The surface this nanobody covers on its target, a DUF306 domain-containing protein from Leadbetterella byssophila, is made mostly of loops, with a few strand residues and a short piece of helix. It mixes prolines and other nonpolar side chains with charged groups. All structures and binding effects described here are computed, and none comes from an experiment.

Target sequence: MRHLIFLFLGLFFFSCDEKSVTTFSELEGSWNFVGYESGYLDCPIDSVYLNITKGDKEYKVEGRAFVNLFHSTVDIGEGKSFKFGTIGSTKMAGPPELMECETAFFEQLKHISIYKLNGNRLHLTYEAKPEQSSIPPVLIFERK

Starting nanobody: EVQLVESGGGLVQAGGSLRLSCVASGITISNRDLAWYRQPPGNERDWVATIYSGRLLYADSVKGRFTVSRDNAKNTLYLQMNSLEPEDTATYYCWDFYNQIWGQGTLVTVSS

Modelled complex:
């Protein structure tokens, strides 16, 4: 009963795994909308943007569509997943053409599930289903 | 500080014309997205006309009667209103999409 050598291996400070928290800091910042890759819609895009910021529990998006300001959360994950939460917006009525563009833009945001980042270009899209006759639109953003 | 100041409102008989002005300061309007809205007495603010990415857009109720334009040298947005009707009676506002700001408005009254 005479050798309790506490060779002290007990010193694993792994009680907190900071590396388990994935961050997507390369997506943070301000992004100008530059259009749809395949010319899905011909809309006047010069004032359309979004900003991605990291909040306490989730990523947040704020931006301007065609007429209205909008905000959402975004769930960004490994495997390039990218999913908007509920989109809130201001409710100004505007030109019917711009309202059509805005409605289509919000509708596409709701479907987004995938991102690609290539330098200063952010591509947002969703997976095409094998039976689908149309290619999903690709929204293209450029870093400010 | 960005400001929009509307002017040119007044009393006019039906069938008449007015030109409204919106003088901007703190911004250069030459490449801005700008609009005219109007608020009839006791009603919501309605869209009238827009210049947006070089496009000119009009509400159906004013097409062919109203023309939006700008003078970059004077930093001024215009609304030319022709063939005015009593239903055009409203306070007219200038709107800047980028800064999300209104002017103070100018009252147009169209008498029958």
């Amino acid at each position: 009963m005479r050798h309790l050598i506490f060779l002290f291996l007990g010193l694993f400070f792994f009680s907190c795994d900071e590396k388990s928290v994935t961050t997507f800091s390369e997506l943070e910042g301000s992004w100008n909308f530059v259009g749809y890759e395949s010319g899905y819609l011909d809309c006047p895009i010069d004032s359309v943007y979004l900003n991605i910021t990291k909040g306490d529990k989730e990523y947040k998006v704020e931006g301007r569509a065609f007429v209205n300001l909008f905000h959402s959360t975004v769930d960004i994950g490994e495997g390039k997943s990218f999913k908007f939460g509920t989109i809130g917006s201001t409710k100004m009525a505007g030109p019917p053409e711009l309202m059509e563009c805005e409605t289509a833009f919000f509708e596409q945001l709701k479907h987004i599930s995938i991102y690609k980042l290539n330098g200063n270009r952010l591509h947002l899209t969703y997976e095409a289903k094998p039976e689908q006759s149309s290619i999903p639109p690709v929204l293209i953003f450029e870093r400010k | 500080e960005v400001q929009l100041v509307e002017s040119g409102g007044g009393l006019v008989q039906a069938g008449g014309s007015l030109r409204l002005s919106c003088v901007a300061s703190g911004i250069t309007i030459s490449n801005r997205d700008l609009a005219w809205y109007r608020q009839p007495p006791g009603n919501e603010r309605d869209w009238v006309a827009t210049i947006y990415s070089g496009r000119l857009l009009y509400a159906d109720s004013v097409k062919g009667r109203f023309t939006v334009s700008r003078d970059n040298a004077k930093n001024t947005l215009y609304l030319q209103m022709n063939s005015l009707e009593p239903e055009d009676t409203a306070t007219y506002y200038c709107w800047d999409f980028y800064n999300q700001i209104w002017g103070q408005g100018t009252l147009v009254t169209v008498s029958s």

Numbering runs sequentially along each chain, not by an antibody scheme. At the start, the binder's CDR2 loop spans target Pro44, Phe66, Pro95 and Leu98, while CDR3 reaches target Val67, Leu69 and Met92. CDR1 hydrogen-bonds to target Ser47, and framework aromatics cover the target stretch from Met92 to Pro96. Each candidate carries one binder substitution and is compared with the baseline, the best design so far.

The first candidate, p.Asn31Gly in CDR1, ranks about the same as the baseline. Neither asparagine nor glycine keeps a stable contact with the target, so there is probably little to lose here. Asn31 stays.

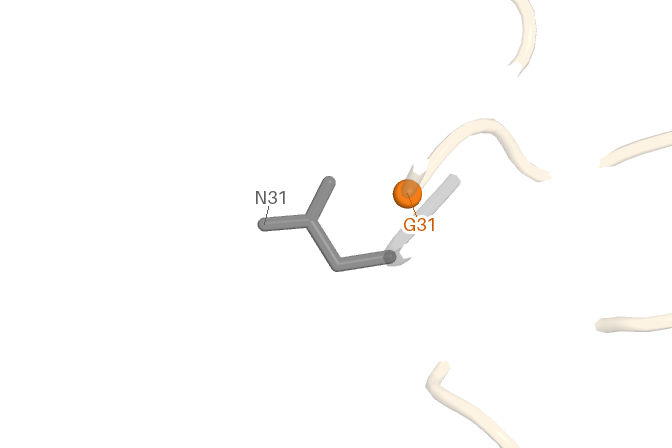
Close-up of p.Asn31Gly, with no target residue near enough to draw; close-ups show old side chains in gray, new ones in orange and target residues in blue. The close-ups each come from a single predicted structure, whose polar contacts are dashed; only those that persist from model to model count as bonds in the text.

In CDR2, p.Leu57Asn is predicted to impair binding. Leucine rests against target Pro95 and Leu98, a nonpolar patch that a small amide would probably cover poorly. The candidate cannot be placed reliably on the target, so its own contacts are unknown.

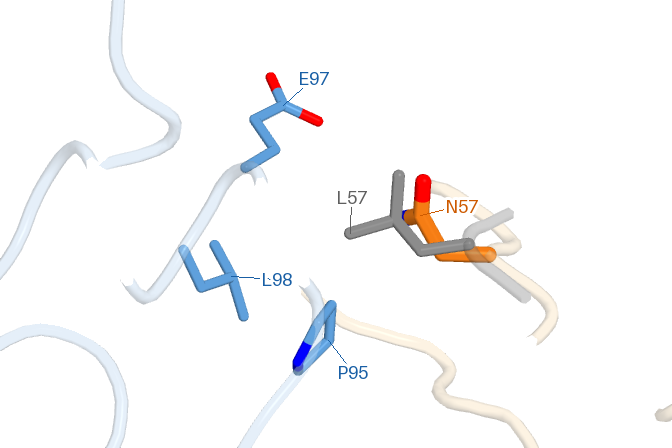
The p.Leu57Asn site with target Pro95, Glu97 and Leu98.

For p.Tyr52Leu, also in CDR2, the predicted effect is negative. Tyrosine touches target Pro44, Phe66 and Leu98 and hydrogen-bonds to the Phe66 backbone. Leucine is shorter and has no hydroxyl, which may explain the result, although its modelled position is uncertain.

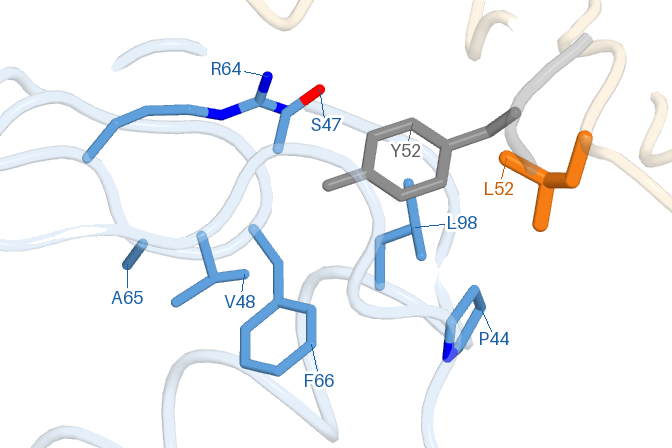
Target Pro44, Phe66 and Leu98 around p.Tyr52Leu.

With p.Arg55Gly, predicted affinity is far lower. This CDR2 arginine forms salt bridges with target Asp42 and Glu97 and lies against Pro44. No trustworthy arrangement emerges for the candidate, but glycine removes the entire side chain and may also loosen the loop.

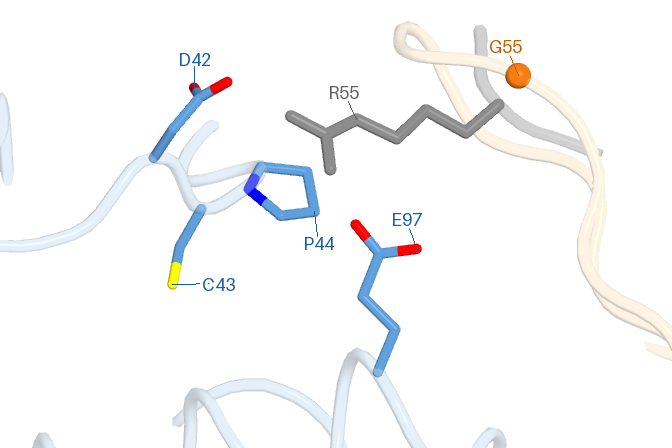
The p.Arg55Gly variant laid onto the earlier design's pose, with target Asp42, Pro44 and Glu97.

In CDR3, p.Phe97Glu underperforms in silico. Phenylalanine covers target Val67, and putting a carboxylate against a nonpolar side chain generally means shedding water without compensation. That reading is tentative, because the new complex is poorly defined.

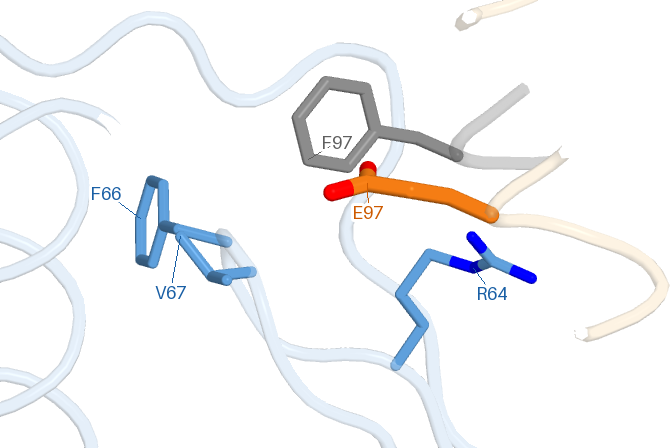
View of p.Phe97Glu with target Arg64, Phe66 and Val67.

The CDR2 substitution p.Ser53Gly leaves predicted affinity essentially unchanged. Serine contacts target Pro44 and hydrogen-bonds to Asp46, whereas glycine only grazes Asp46. The lost bond seems to be worth little, as often happens where water can take its place. Ser53 is retained.

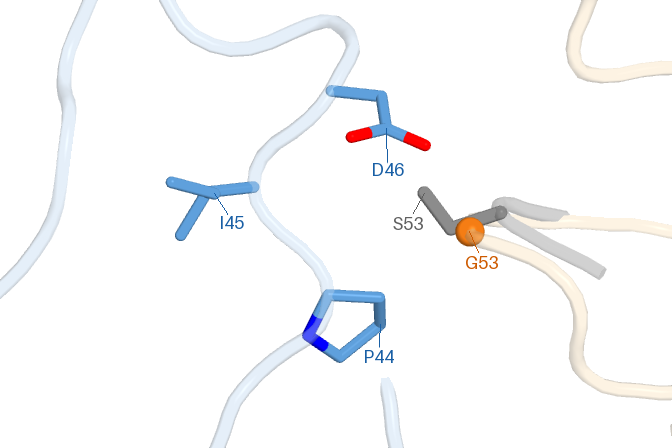
The p.Ser53Gly site beside target Pro44, Ile45 and Asp46.

The candidate with p.Gln100Met, in CDR3, ranks worse. Glutamine leans on target Leu69, a neighbor that might be expected to suit methionine. The candidate's placement is unreliable, and the contacts do not explain the result. The starting design is still the baseline.

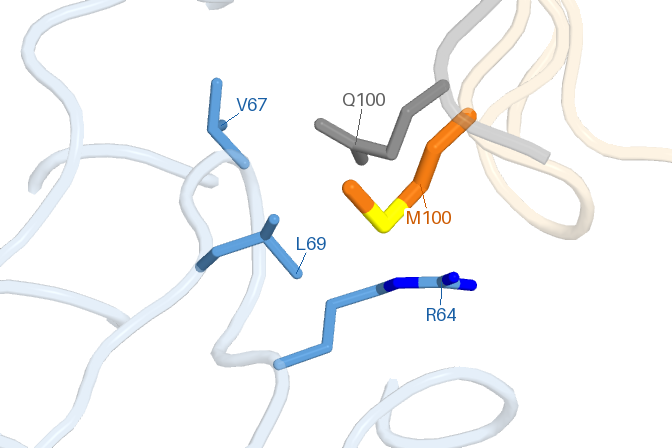
Target Arg64, Val67 and Leu69 near p.Gln100Met.

Back in CDR2, p.Leu57Tyr is predicted to improve binding. Tyrosine keeps leucine's contacts with target Pro95 and Leu98, and also lies against Glu97 and hydrogen-bonds to it. The ring plausibly preserves the nonpolar cover while carrying a polar group out to the acid. This candidate becomes the baseline.

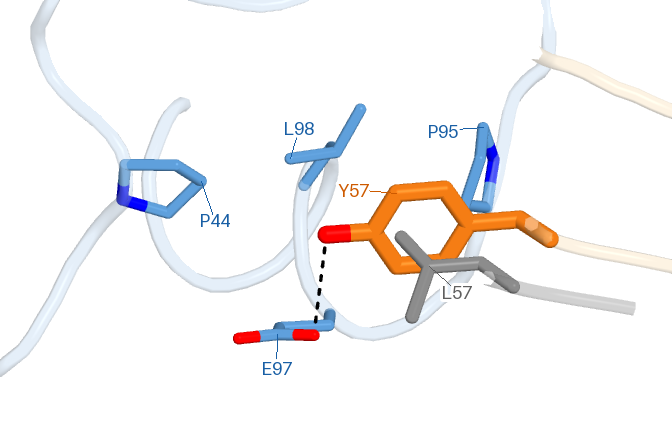
View of p.Leu57Tyr with target Pro95, Glu97 and Leu98.

On that background, p.Tyr52Glu has a negative predicted effect. Glutamate gains a salt bridge with target Arg64 but gives up tyrosine's contacts with Pro44, Phe66 and Leu98, including the backbone hydrogen bond. Binder Tyr57 also loses its bond to target Glu97. The ion pair apparently cannot repay these losses.

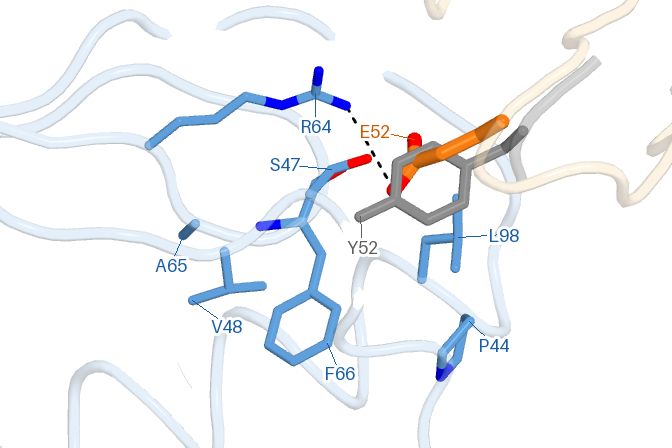
The p.Tyr52Glu site among target Pro44, Arg64, Phe66 and Leu98.

Next, p.Tyr57His ranks far worse than the baseline. Histidine still touches target Pro95 and hydrogen-bonds to Glu97, but no longer reaches Leu98, and binder Arg55 comes away from target Pro44. Since the hydrogen bond survives, lost nonpolar contact is the likelier cause. Tyr57 stays.

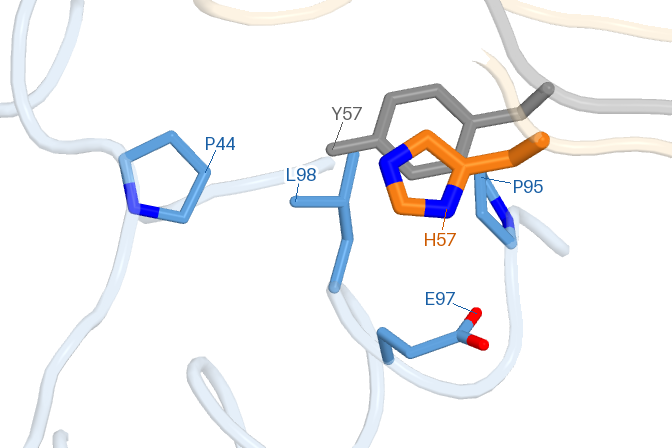
Target Pro44, Pro95, Glu97 and Leu98 around p.Tyr57His.

In CDR3, p.Phe97Met outperforms the baseline in silico and is carried forward. Phenylalanine by now touches target Arg64 as well as Val67, and methionine touches both too. Elsewhere, binder Tyr52 moves its hydrogen bond from the backbone of target Phe66 to that of Pro44, and binder Arg55 loses its salt bridge with target Glu97. A flexible nonpolar chain may fit more easily, but the contacts offer no clear explanation.

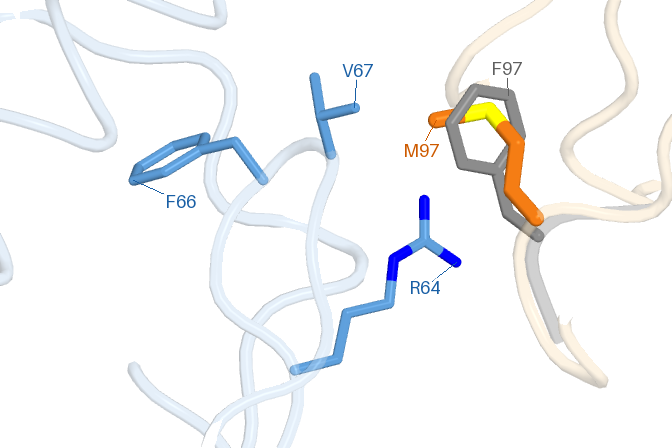
View of p.Phe97Met with target Arg64, Phe66 and Val67.

At the neighboring position, p.Tyr98Asp gives higher predicted affinity. Tyrosine only brushes target Tyr49, Arg64 and Leu69, whereas aspartate forms a salt bridge with Arg64. Trading a loosely engaged ring for a complementary charge seems to outweigh binder Met97 losing contact with target Val67. Asp98 joins Tyr57 and Met97 in the baseline.

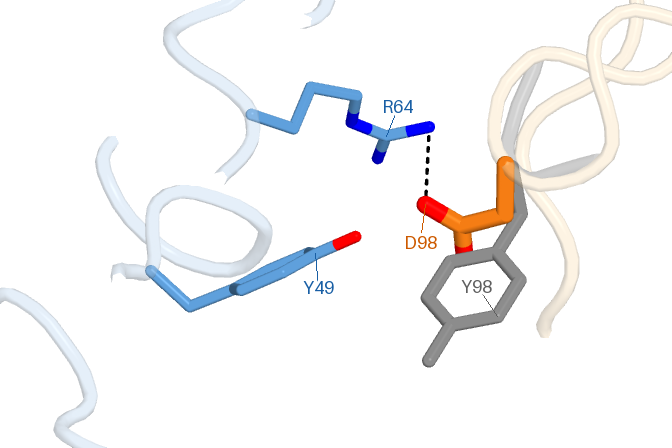
The p.Tyr98Asp site with target Tyr49 and Arg64.

For p.Ser53Glu in CDR2, the predicted effect is roughly neutral. In this baseline, serine touches target Asp46 and hydrogen-bonds to Ser47. Glutamate adds contact with target Pro44 and bonds to the backbones of Asp46 and Ser47, but brings its negative charge close to that of Asp46. Binder Tyr57 also loses its bond to target Glu97. Gains and costs may cancel, and serine stays.

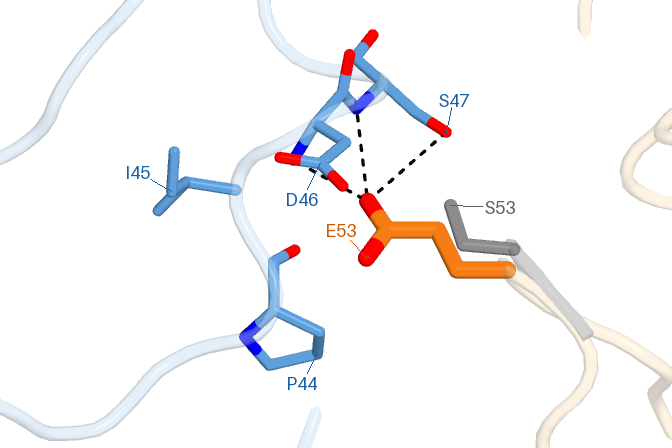
Target Pro44, Asp46 and Ser47 beside p.Ser53Glu.

In the same loop, p.Tyr52Asp is predicted to impair binding. Aspartate hydrogen-bonds to target Ser47 and pairs with Arg64, but abandons Pro44, Phe66 and Leu98, while binder Tyr57 disengages from target Glu97. As with glutamate, charge appears a poor replacement for the broad tyrosine ring, which is kept.

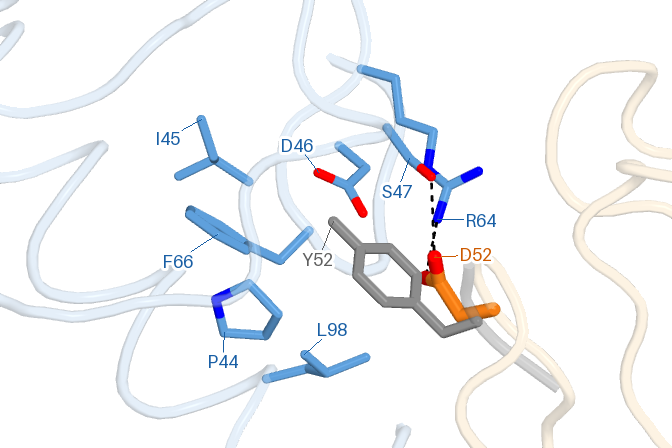
View of p.Tyr52Asp with target Pro44, Ser47, Arg64, Phe66 and Leu98.

In CDR1, p.Asp33Tyr underperforms in silico. The baseline aspartate hydrogen-bonds to target Ser47 and forms a salt bridge with Arg64; tyrosine instead meets Val67 and Leu98. Nearby binder residues rearrange: Tyr52 leaves target Phe66 and bonds to the Ser47 backbone, Ser53 switches its bond from target Ser47 to Asp46, Met97 regains target Val67, and Tyr57 loses its bond to target Glu97. The new contacts probably fail to offset the lost charge pairing and the disturbance to CDR2.

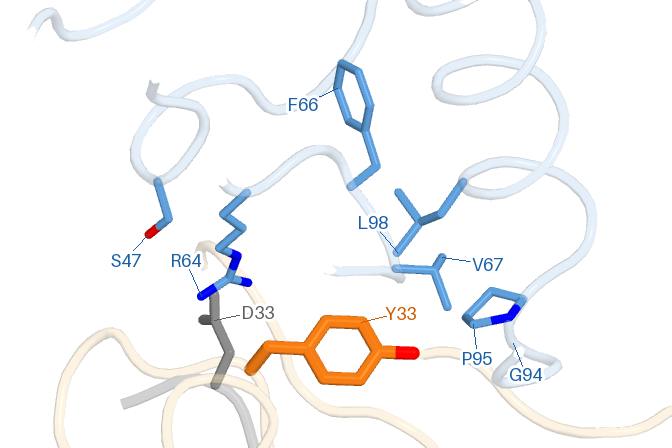
The p.Asp33Tyr site with target Ser47, Arg64, Val67 and Leu98.

The best design overall combines p.Leu57Tyr, p.Phe97Met and p.Tyr98Asp. It ranks far better than the starting nanobody, and its interface is modelled with confidence.

Final sequence: EVQLVESGGGLVQAGGSLRLSCVASGITISNRDLAWYRQPPGNERDWVATIYSGRLYYADSVKGRFTVSRDNAKNTLYLQMNSLEPEDTATYYCWDMDNQIWGQGTLVTVSS

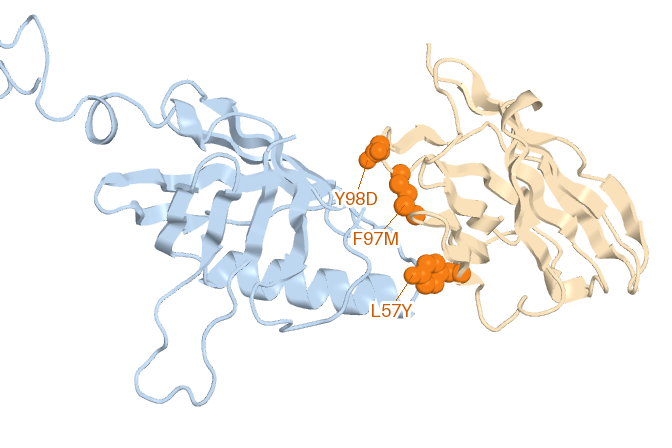
The whole final complex, with the target in pale blue, the binder in pale orange and the side chains that differ from the start as orange spheres.

Against this target, the predictions favor tyrosines at binder positions 52 and 57, which together cover target Pro44, Phe66, Pro95 and Leu98 while also making hydrogen bonds. They favor aspartates at binder positions 33 and 98, both paired with target Arg64, along with methionine at 97 and glutamine over methionine at 100. Binder Arg55 is strongly preferred to glycine in the starting design, although only its contact with target Pro44 persists in the final model. Binder Tyr37, Trp47, Thr50, Trp95 and Trp102 cover target Met92 to Pro96 in both the starting and final designs, but their importance is untested. Binder positions 31 and 53 tolerate the substitutions tried.

The predictions argue against shrinking the side chains at binder positions 52, 55 and 57, or replacing Asp33 with a bulky ring. They also disfavor acids at 52 and 97, close as these are to target Arg64. An added charge is expected to help where it replaces a weakly engaged side chain and leaves most of the nonpolar cover in place.